Engineer: The target is UPF0201 protein CSUB_C1074 from Caldiarchaeum subterraneum: MNLSATVTAPVNFTEDEEKVAKALLNIFPKAVLIQKGDGKVVAHVEGTAGFEKLRMIIRSRRIRNTVRALLNKGLRDNTVTFYLNKQAASVGKVSFFEEGEVMALGPITVVVETDEPKKFIEWLTE

The starting design is a 68-residue minibinder: SKEEEKKAKIKKIKREMKEAMENVKEQLKEDAKEAGSEEEKKEAGRSAMRTAKVVMRLSKKRFKEVQQ

Backbone model:
Amino acid sequence: MNLSATVTAPVNFTEDEEKVAKALLNIFPKAVLIQKGDGKVVAHVEGTAGFEKLRMIIRSRRIRNTVRALLNKGLRDNTVTFYLNKQAASVGKVSFFEEGEVMALGPITVVVETDEPKKFIEWLTE
Amino acid sequence: SKEEEKKAKIKKIKREMKEAMENVKEQLKEDAKEAGSEEEKKEAGRSAMRTAKVVMRLSKKRFKEVQQ
């Protein structure tokens, strides 16, 4: 299964850019930071190895079915989009938002590109 | 001035691009250490190349935005 992702989080003027980057890396430790600037942090994730920590957190929280439903709602063609709580990520926790939810400091937005999106969703939520 | 602001933005983008490329190299080094086979080493190299291309594409977009 070929997959990659772009992980983006806004950095509000009241926030520390390095702390926002750390929050991303807490959930995606193999991600490569490719931008810290212009009010955001952007990281790139390659392969299933880049999602292993997220997968383990989903399993340990016993939220697989809820997450599967959210990911299917975010599926468009070969793109799966989902949103994480930036504050939860800062302490190594995972909390999902639905698109359009109001978040005080903005979400971590994860855009996954893959040639097998249904297999990715099943694998991540297994 | 506008010229000084453009110069500062370009310098910042160049610095961040260099940092991103250093991050690509570091992740490749870690992936190569964890590789248990020649195929896994080759895949780590291909993955690093794809990430480097993303960095270059992002940097090109950012330079264009400063120039407009």

How does it sit?

Analyst: Two helices lie against the target's strands and neighbouring loops. Binder A20, V55 and L58 gather around target I34, while binder Q27, T51 and V54 cover target V32 and H44. Salt bridges reach target K30, D38 and E46. These structures and all outcomes are predictions, with no binder made or tested. Each trial changes the template, the best design so far.

Engineer: Binder S47 rests against target E46. How does S47->A compare with the start?

Analyst: It probably outperforms it, and becomes the template. Alanine keeps the contact, and binder R50 now also packs against E46. Alanine's preference for helices may help.

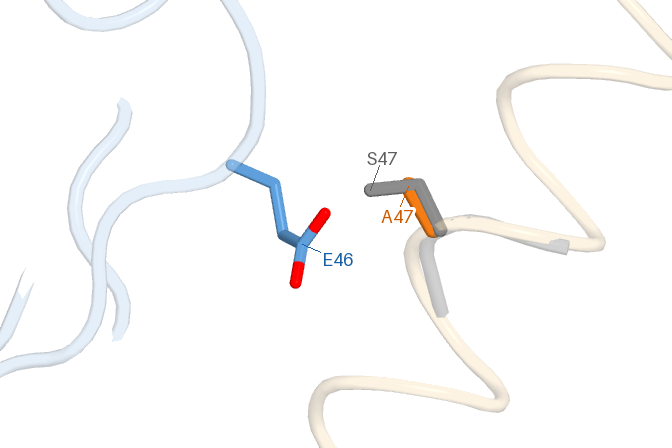
S47->A beside target E46, with the old side chain gray, the new one orange and the target blue. Only one of the repeated predictions is pictured each time, with dashes for its possible hydrogen bonds; the description keeps to bonds found in a majority of the models.

Engineer: Binder V24 grazes target V32, and Q27 lies against target K30 and V32. Is binding better after V24->A and Q27->M?

Analyst: No, it is predicted to be far worse. M27 loses V32, while binder A20, N23 and E34 also lose contacts. The first helix may sit differently, through either change.

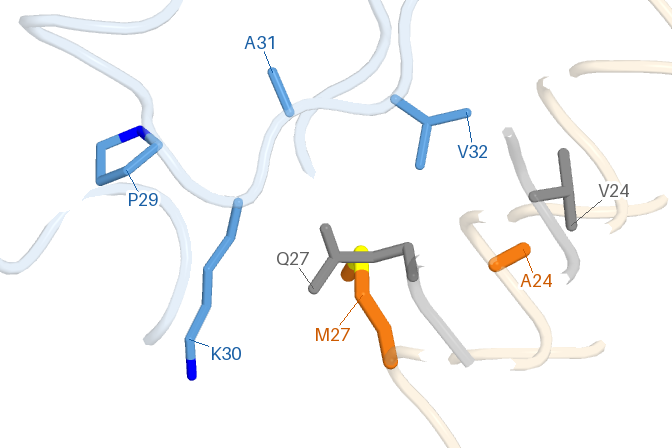
V24->A and Q27->M near target K30 and V32.

Engineer: Binder V55 touches target I34, while S59 has no steady partner. What's the likely effect of V55->A with S59->A?

Analyst: Likely a gain in binding, so both carry forward. A55 still meets I34, and binder L58 adds target Q35 and V42. Smaller side chains may let the helix settle closer.

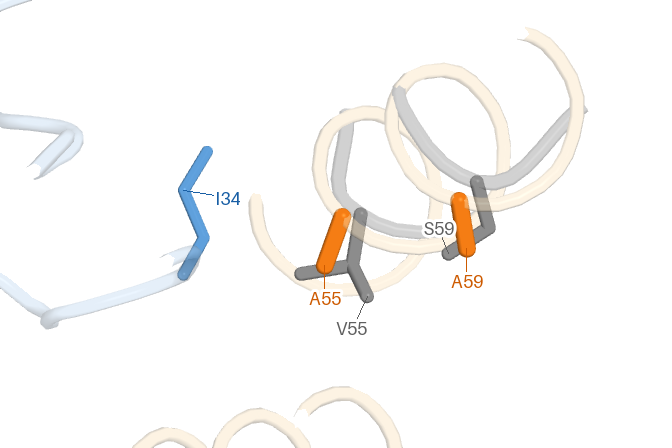
V55->A and S59->A with target I34.

Engineer: Binder K11 makes no lasting target contact. Does K11->A favour binding or disfavour it?

Analyst: Neither, the prediction suggests, so the template stays. Alanine makes no steady contact either.

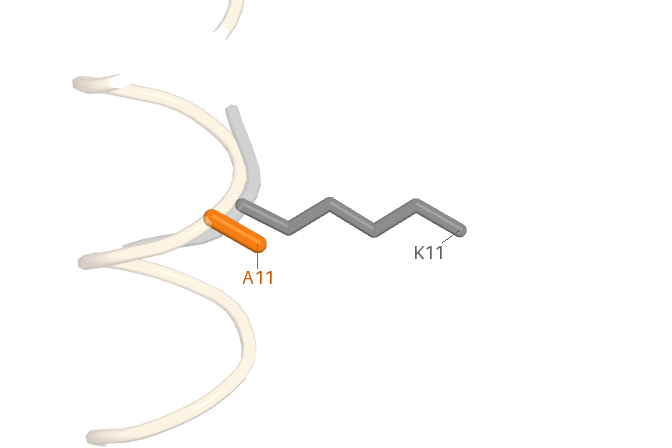
K11->A, with no target residue close enough to draw.

Engineer: Binder E16 skims target Q35, K36 and G37, and R50 forms a salt bridge with target E46. Do E16->P and R50->Y make the binder stickier?

Analyst: No, far less sticky by prediction, with no reliable placement on the target. Proline may disrupt the first helix, and tyrosine cannot replace arginine's charge.

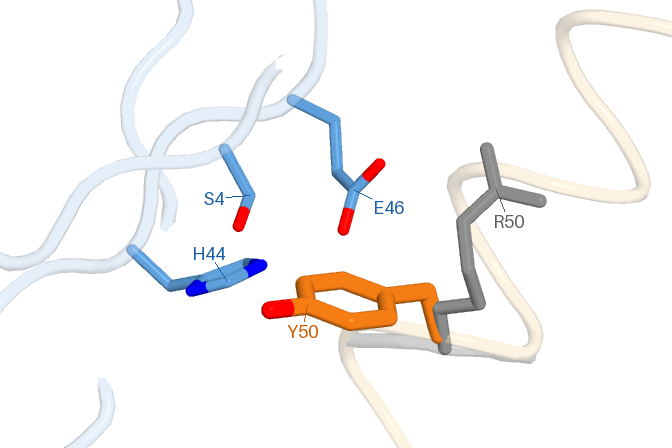
R50->Y laid onto the template's pose, near target S4, H44 and E46.

Engineer: Binder N23 hydrogen-bonds to the backbone of target L33. How does N23->T, with E16->Q at that glancing position, compare with the template?

Analyst: It probably underperforms. Q16 bonds to target K36's backbone and T23 touches target V32, but the L33 bond disappears, along with packing by binder A20 and Q27. The gains apparently don't compensate.

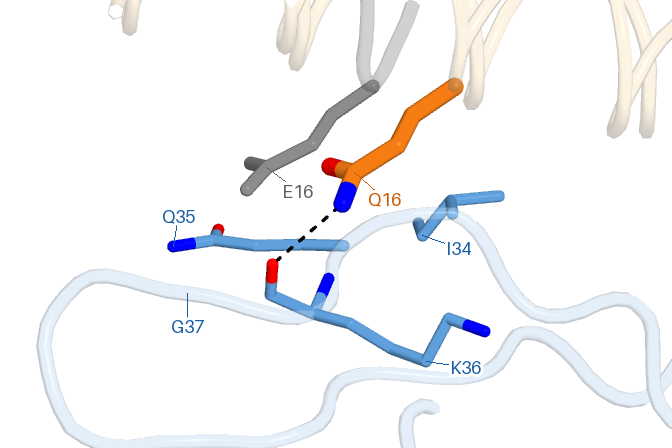
E16->Q near target Q35, K36 and G37.

Engineer: Binder Q27 meets target K30 and V32, T51 meets V32 and H44, and V54 meets H44. Is binding better after Q27->L, T51->V and V54->N?

Analyst: No, it is computed to be much worse. V51 keeps its contacts and N54 hydrogen-bonds to target T6 and H44, but L27 hardly reaches V32, and binder E34 loses its bridge to K30. Burying polar asparagine may also cost more than its bonds repay.

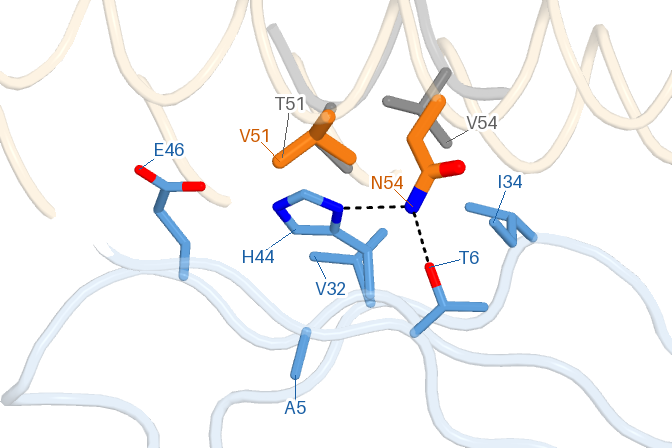
T51->V and V54->N among target T6, V32, I34 and H44.

Engineer: Binder D31 pairs with target K30, and V54 leans on target H44. What's the likely effect of D31->A with V54->L?

Analyst: Likely a large loss in binding. The D31 salt bridge goes, and although L54 adds target I34, binder L58 loses target Q35. Both the missing charge and the extra bulk could matter.

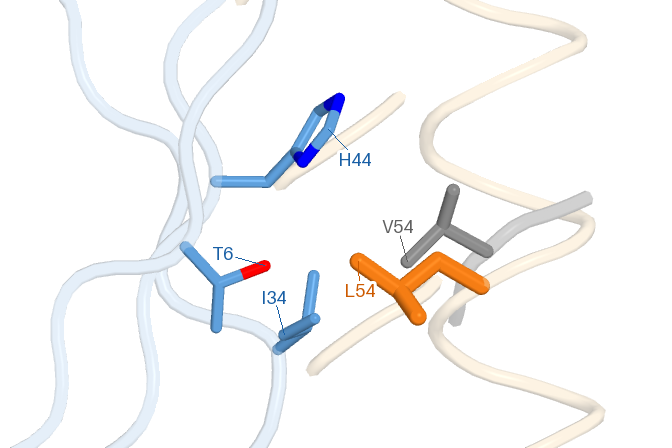
V54->L near target T6, I34 and H44.

Engineer: Binder E34 and R62 bridge to target K30 and D38 respectively, and L58 covers target I34, Q35 and V42. Do E34->V, L58->R and R62->L favour binding or disfavour it?

Analyst: They are expected to disfavour it strongly. Both bridges vanish. R58 keeps the packing and bonds to Q35, but its charge lies near target K40, which probably repels it.

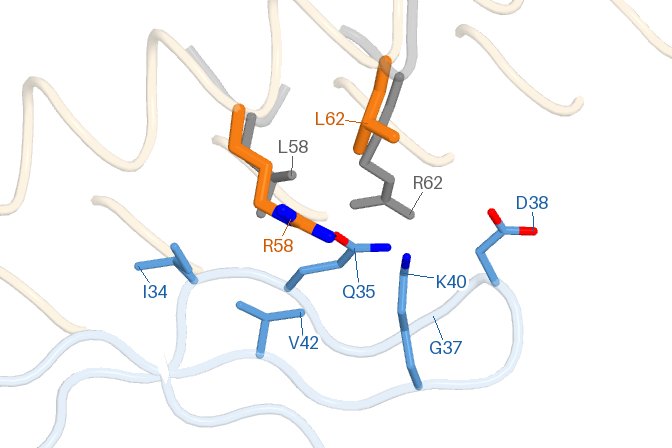
L58->R and R62->L near target Q35, D38, K40 and V42.

Engineer: Binder A47 sits against target E46. Does A47->I make the binder stickier?

Analyst: No, it is modelled as less sticky. Isoleucine touches the same residue, so the contacts don't explain it. A small, helix-favouring side chain may simply fit better.

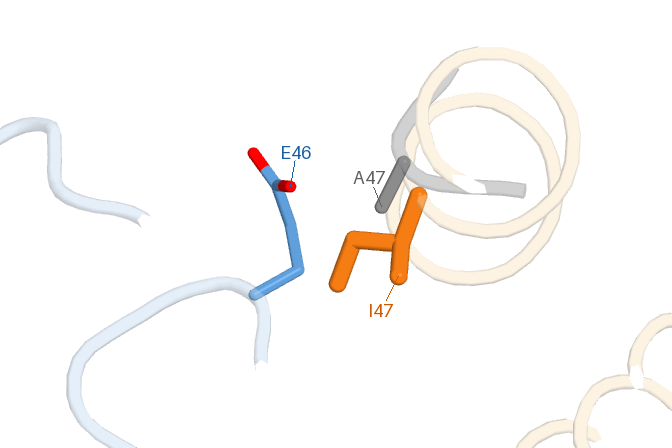
A47->I beside target E46.

Engineer: Binder N23 bonds to target L33, and V54 touches target H44. How do N23->L and V54->Q compare with the template?

Analyst: They probably underperform it by a wide margin. Q54 still meets H44, but leucine's side chain cannot make the backbone hydrogen bond. That loss and the added polarity at 54 are both plausible causes.

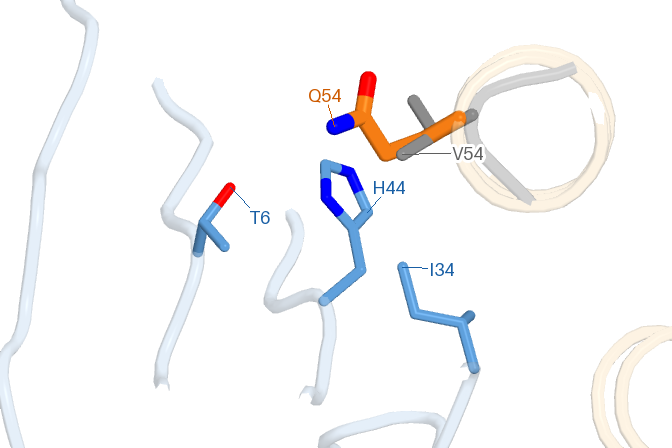
V54->Q near target T6, I34 and H44.

Engineer: Binder K60 has no regular target partner. Is binding better after K60->A?

Analyst: No, it is predicted to be about unchanged, and the template keeps lysine. Alanine also stays out of the interface.

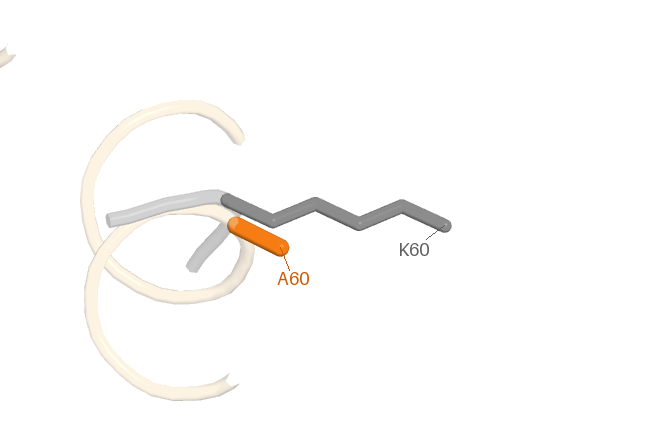
K60->A, with no target residue within drawing distance.

Engineer: Binder Q27 and D31 both engage target K30, and A47 touches target E46. What's the likely effect of Q27->V, D31->A and A47->K?

Analyst: Likely a steep drop in binding. K47 still touches E46 and V27 retains target V32, but binder positions 27, 31 and 34 all let go of K30, which may account for much of it.

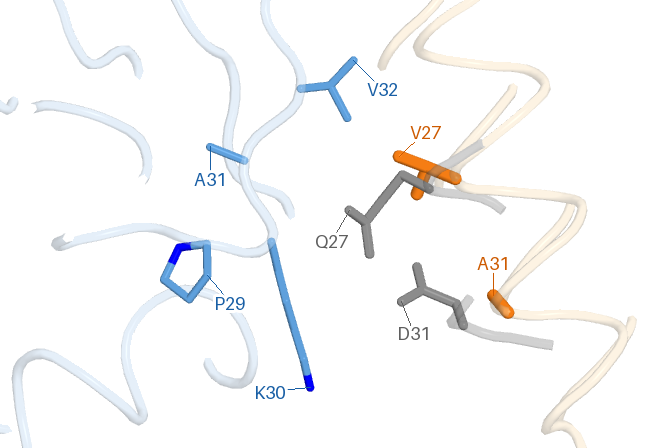
Q27->V and D31->A near target K30 and V32.

Engineer: Binder N23, A47 and V54 contact target L33, E46 and H44 respectively. Do N23->W, A47->H and V54->Y favour binding or disfavour it?

Analyst: They heavily disfavour it in the prediction. W23 spreads over target L33 through K36, H47 keeps E46, and Y54 bonds to target S4 and E113. Yet the L33 bond goes, and binder Q27 and E34 lose target K30. The large rings may displace the helices.

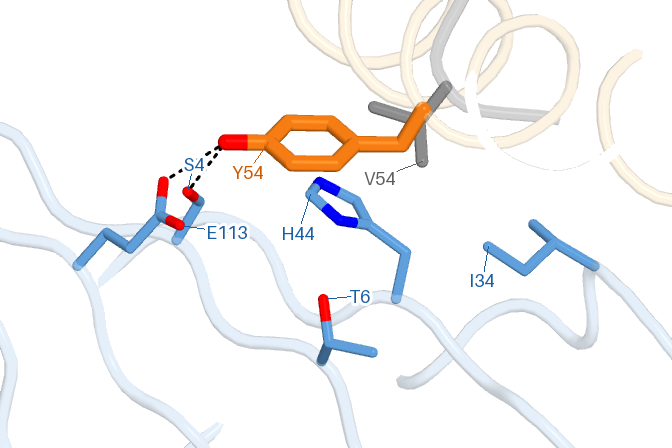
V54->Y among target S4, H44 and E113.

Engineer: Binder E16 only brushes the target, E19 has no steady contact, and R62 touches target Q35 and bridges to D38. Do E16->A, E19->D and R62->M make the binder stickier?

Analyst: No, it is expected to be less sticky. A16 grazes target I34 and D19 remains unpartnered. M62 keeps Q35 but forfeits the salt bridge, a plausible contributor.

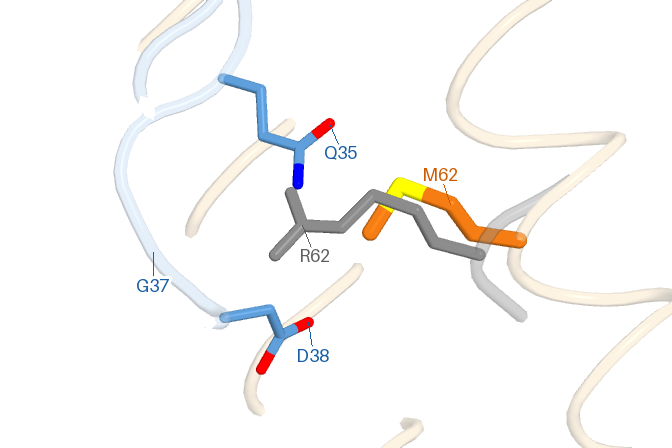
R62->M near target Q35, G37 and D38.

Engineer: Binder E16 skims target K36, Q27 covers target K30 and V32, and R50 pairs with target E46. How do E16->D, Q27->H and R50->Y compare with the template?

Analyst: They probably underperform it. D16 bonds to K36's backbone and Y50 packs against target H44 and E46, but H27 loses V32. Binder positions 34 and 50 lose their salt bridges and N23 its hydrogen bond, which seems to outweigh the additions.

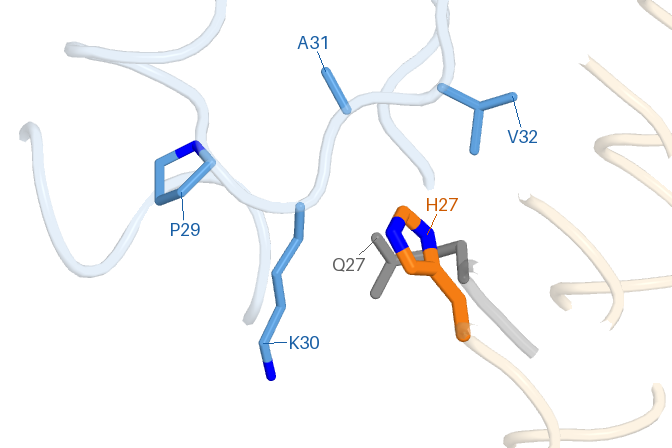
Q27->H near target K30 and V32.

Engineer: Binder K2 and M17 have no steady target contacts, while Q27 lies across target K30 and V32. Is binding better after K2->E, M17->L and Q27->R?

Analyst: Better, yes, by prediction, and all three enter the template. R27 keeps both partners, while E2 and L17 gain none. The contacts don't explain the improvement or single out one change.

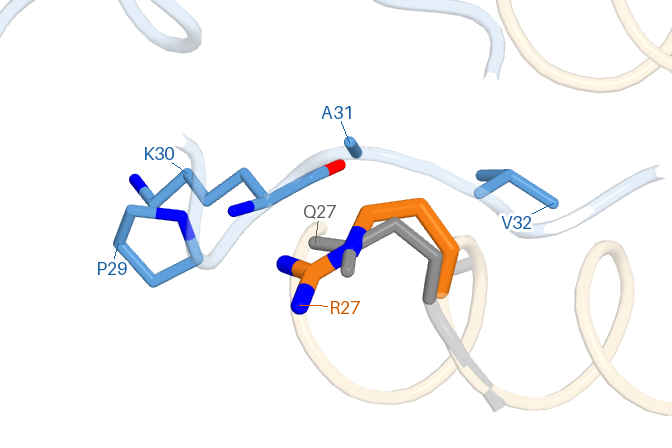
Q27->R near target K30 and V32.

Engineer: Binder A20 and L58 both touch target I34, and R27 covers target K30 and V32. What's the likely effect of A20->E, R27->A and L58->K?

Analyst: Likely a severe loss in binding, with no dependable bound arrangement. Charges beside nonpolar I34 are probably costly, and alanine lacks arginine's reach.

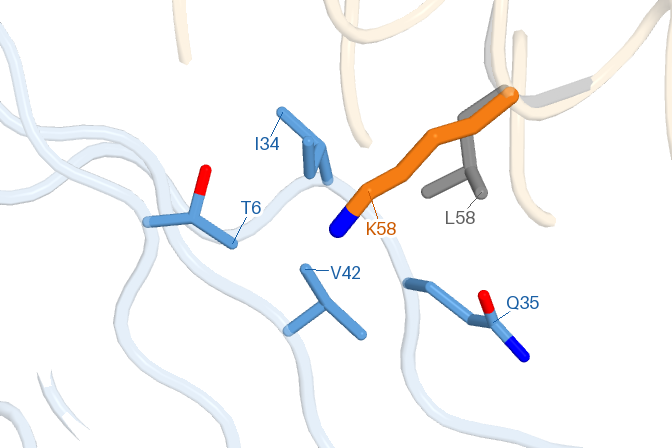
L58->K laid onto the template's pose, near target I34, Q35 and V42.

Engineer: Which design is best overall?

Analyst: The one carrying K2->E, M17->L, Q27->R, S47->A, V55->A and S59->A, predicted to bind far better than the start: SEEEEKKAKIKKIKRELKEAMENVKERLKEDAKEAGSEEEKKEAGRAAMRTAKVAMRLAKKRFKEVQQ

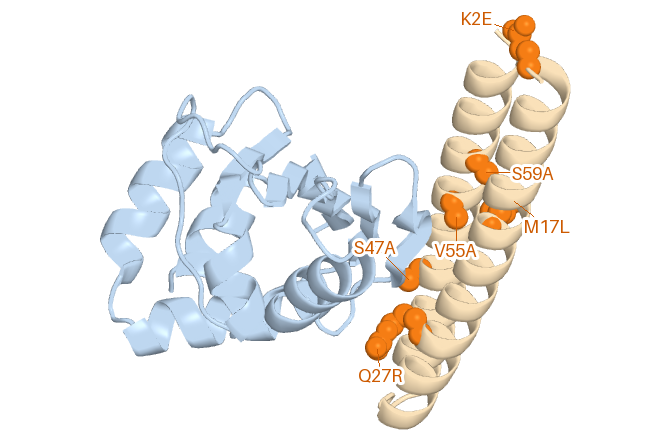
The final complex, with the target pale blue, the binder pale orange and side chains differing from the start as orange spheres.

Engineer: What does this target want from a binder?

Analyst: The predictions favour compact, mostly nonpolar packing: binder A20, A55 and L58 around target I34, binder T51 and V54 over target V32 and H44, and a small alanine at 47. Around that, they favour binder N23 bonding to target L33's backbone, and a long polar residue at 27, arginine or glutamine, spanning target K30 and V32.

Binder E34, R50 and R62 supply opposite charges to target K30, E46 and D38 respectively. Binder D31 is retained too, though its bridge isn't among the final contacts.

The predictions argue against extra bulk at 47, larger or polar replacements at 54, charges at 20 or 58, proline within a helix, and trading established salt bridges for new contacts. Most of those warnings come from combined changes, so individual blame remains uncertain.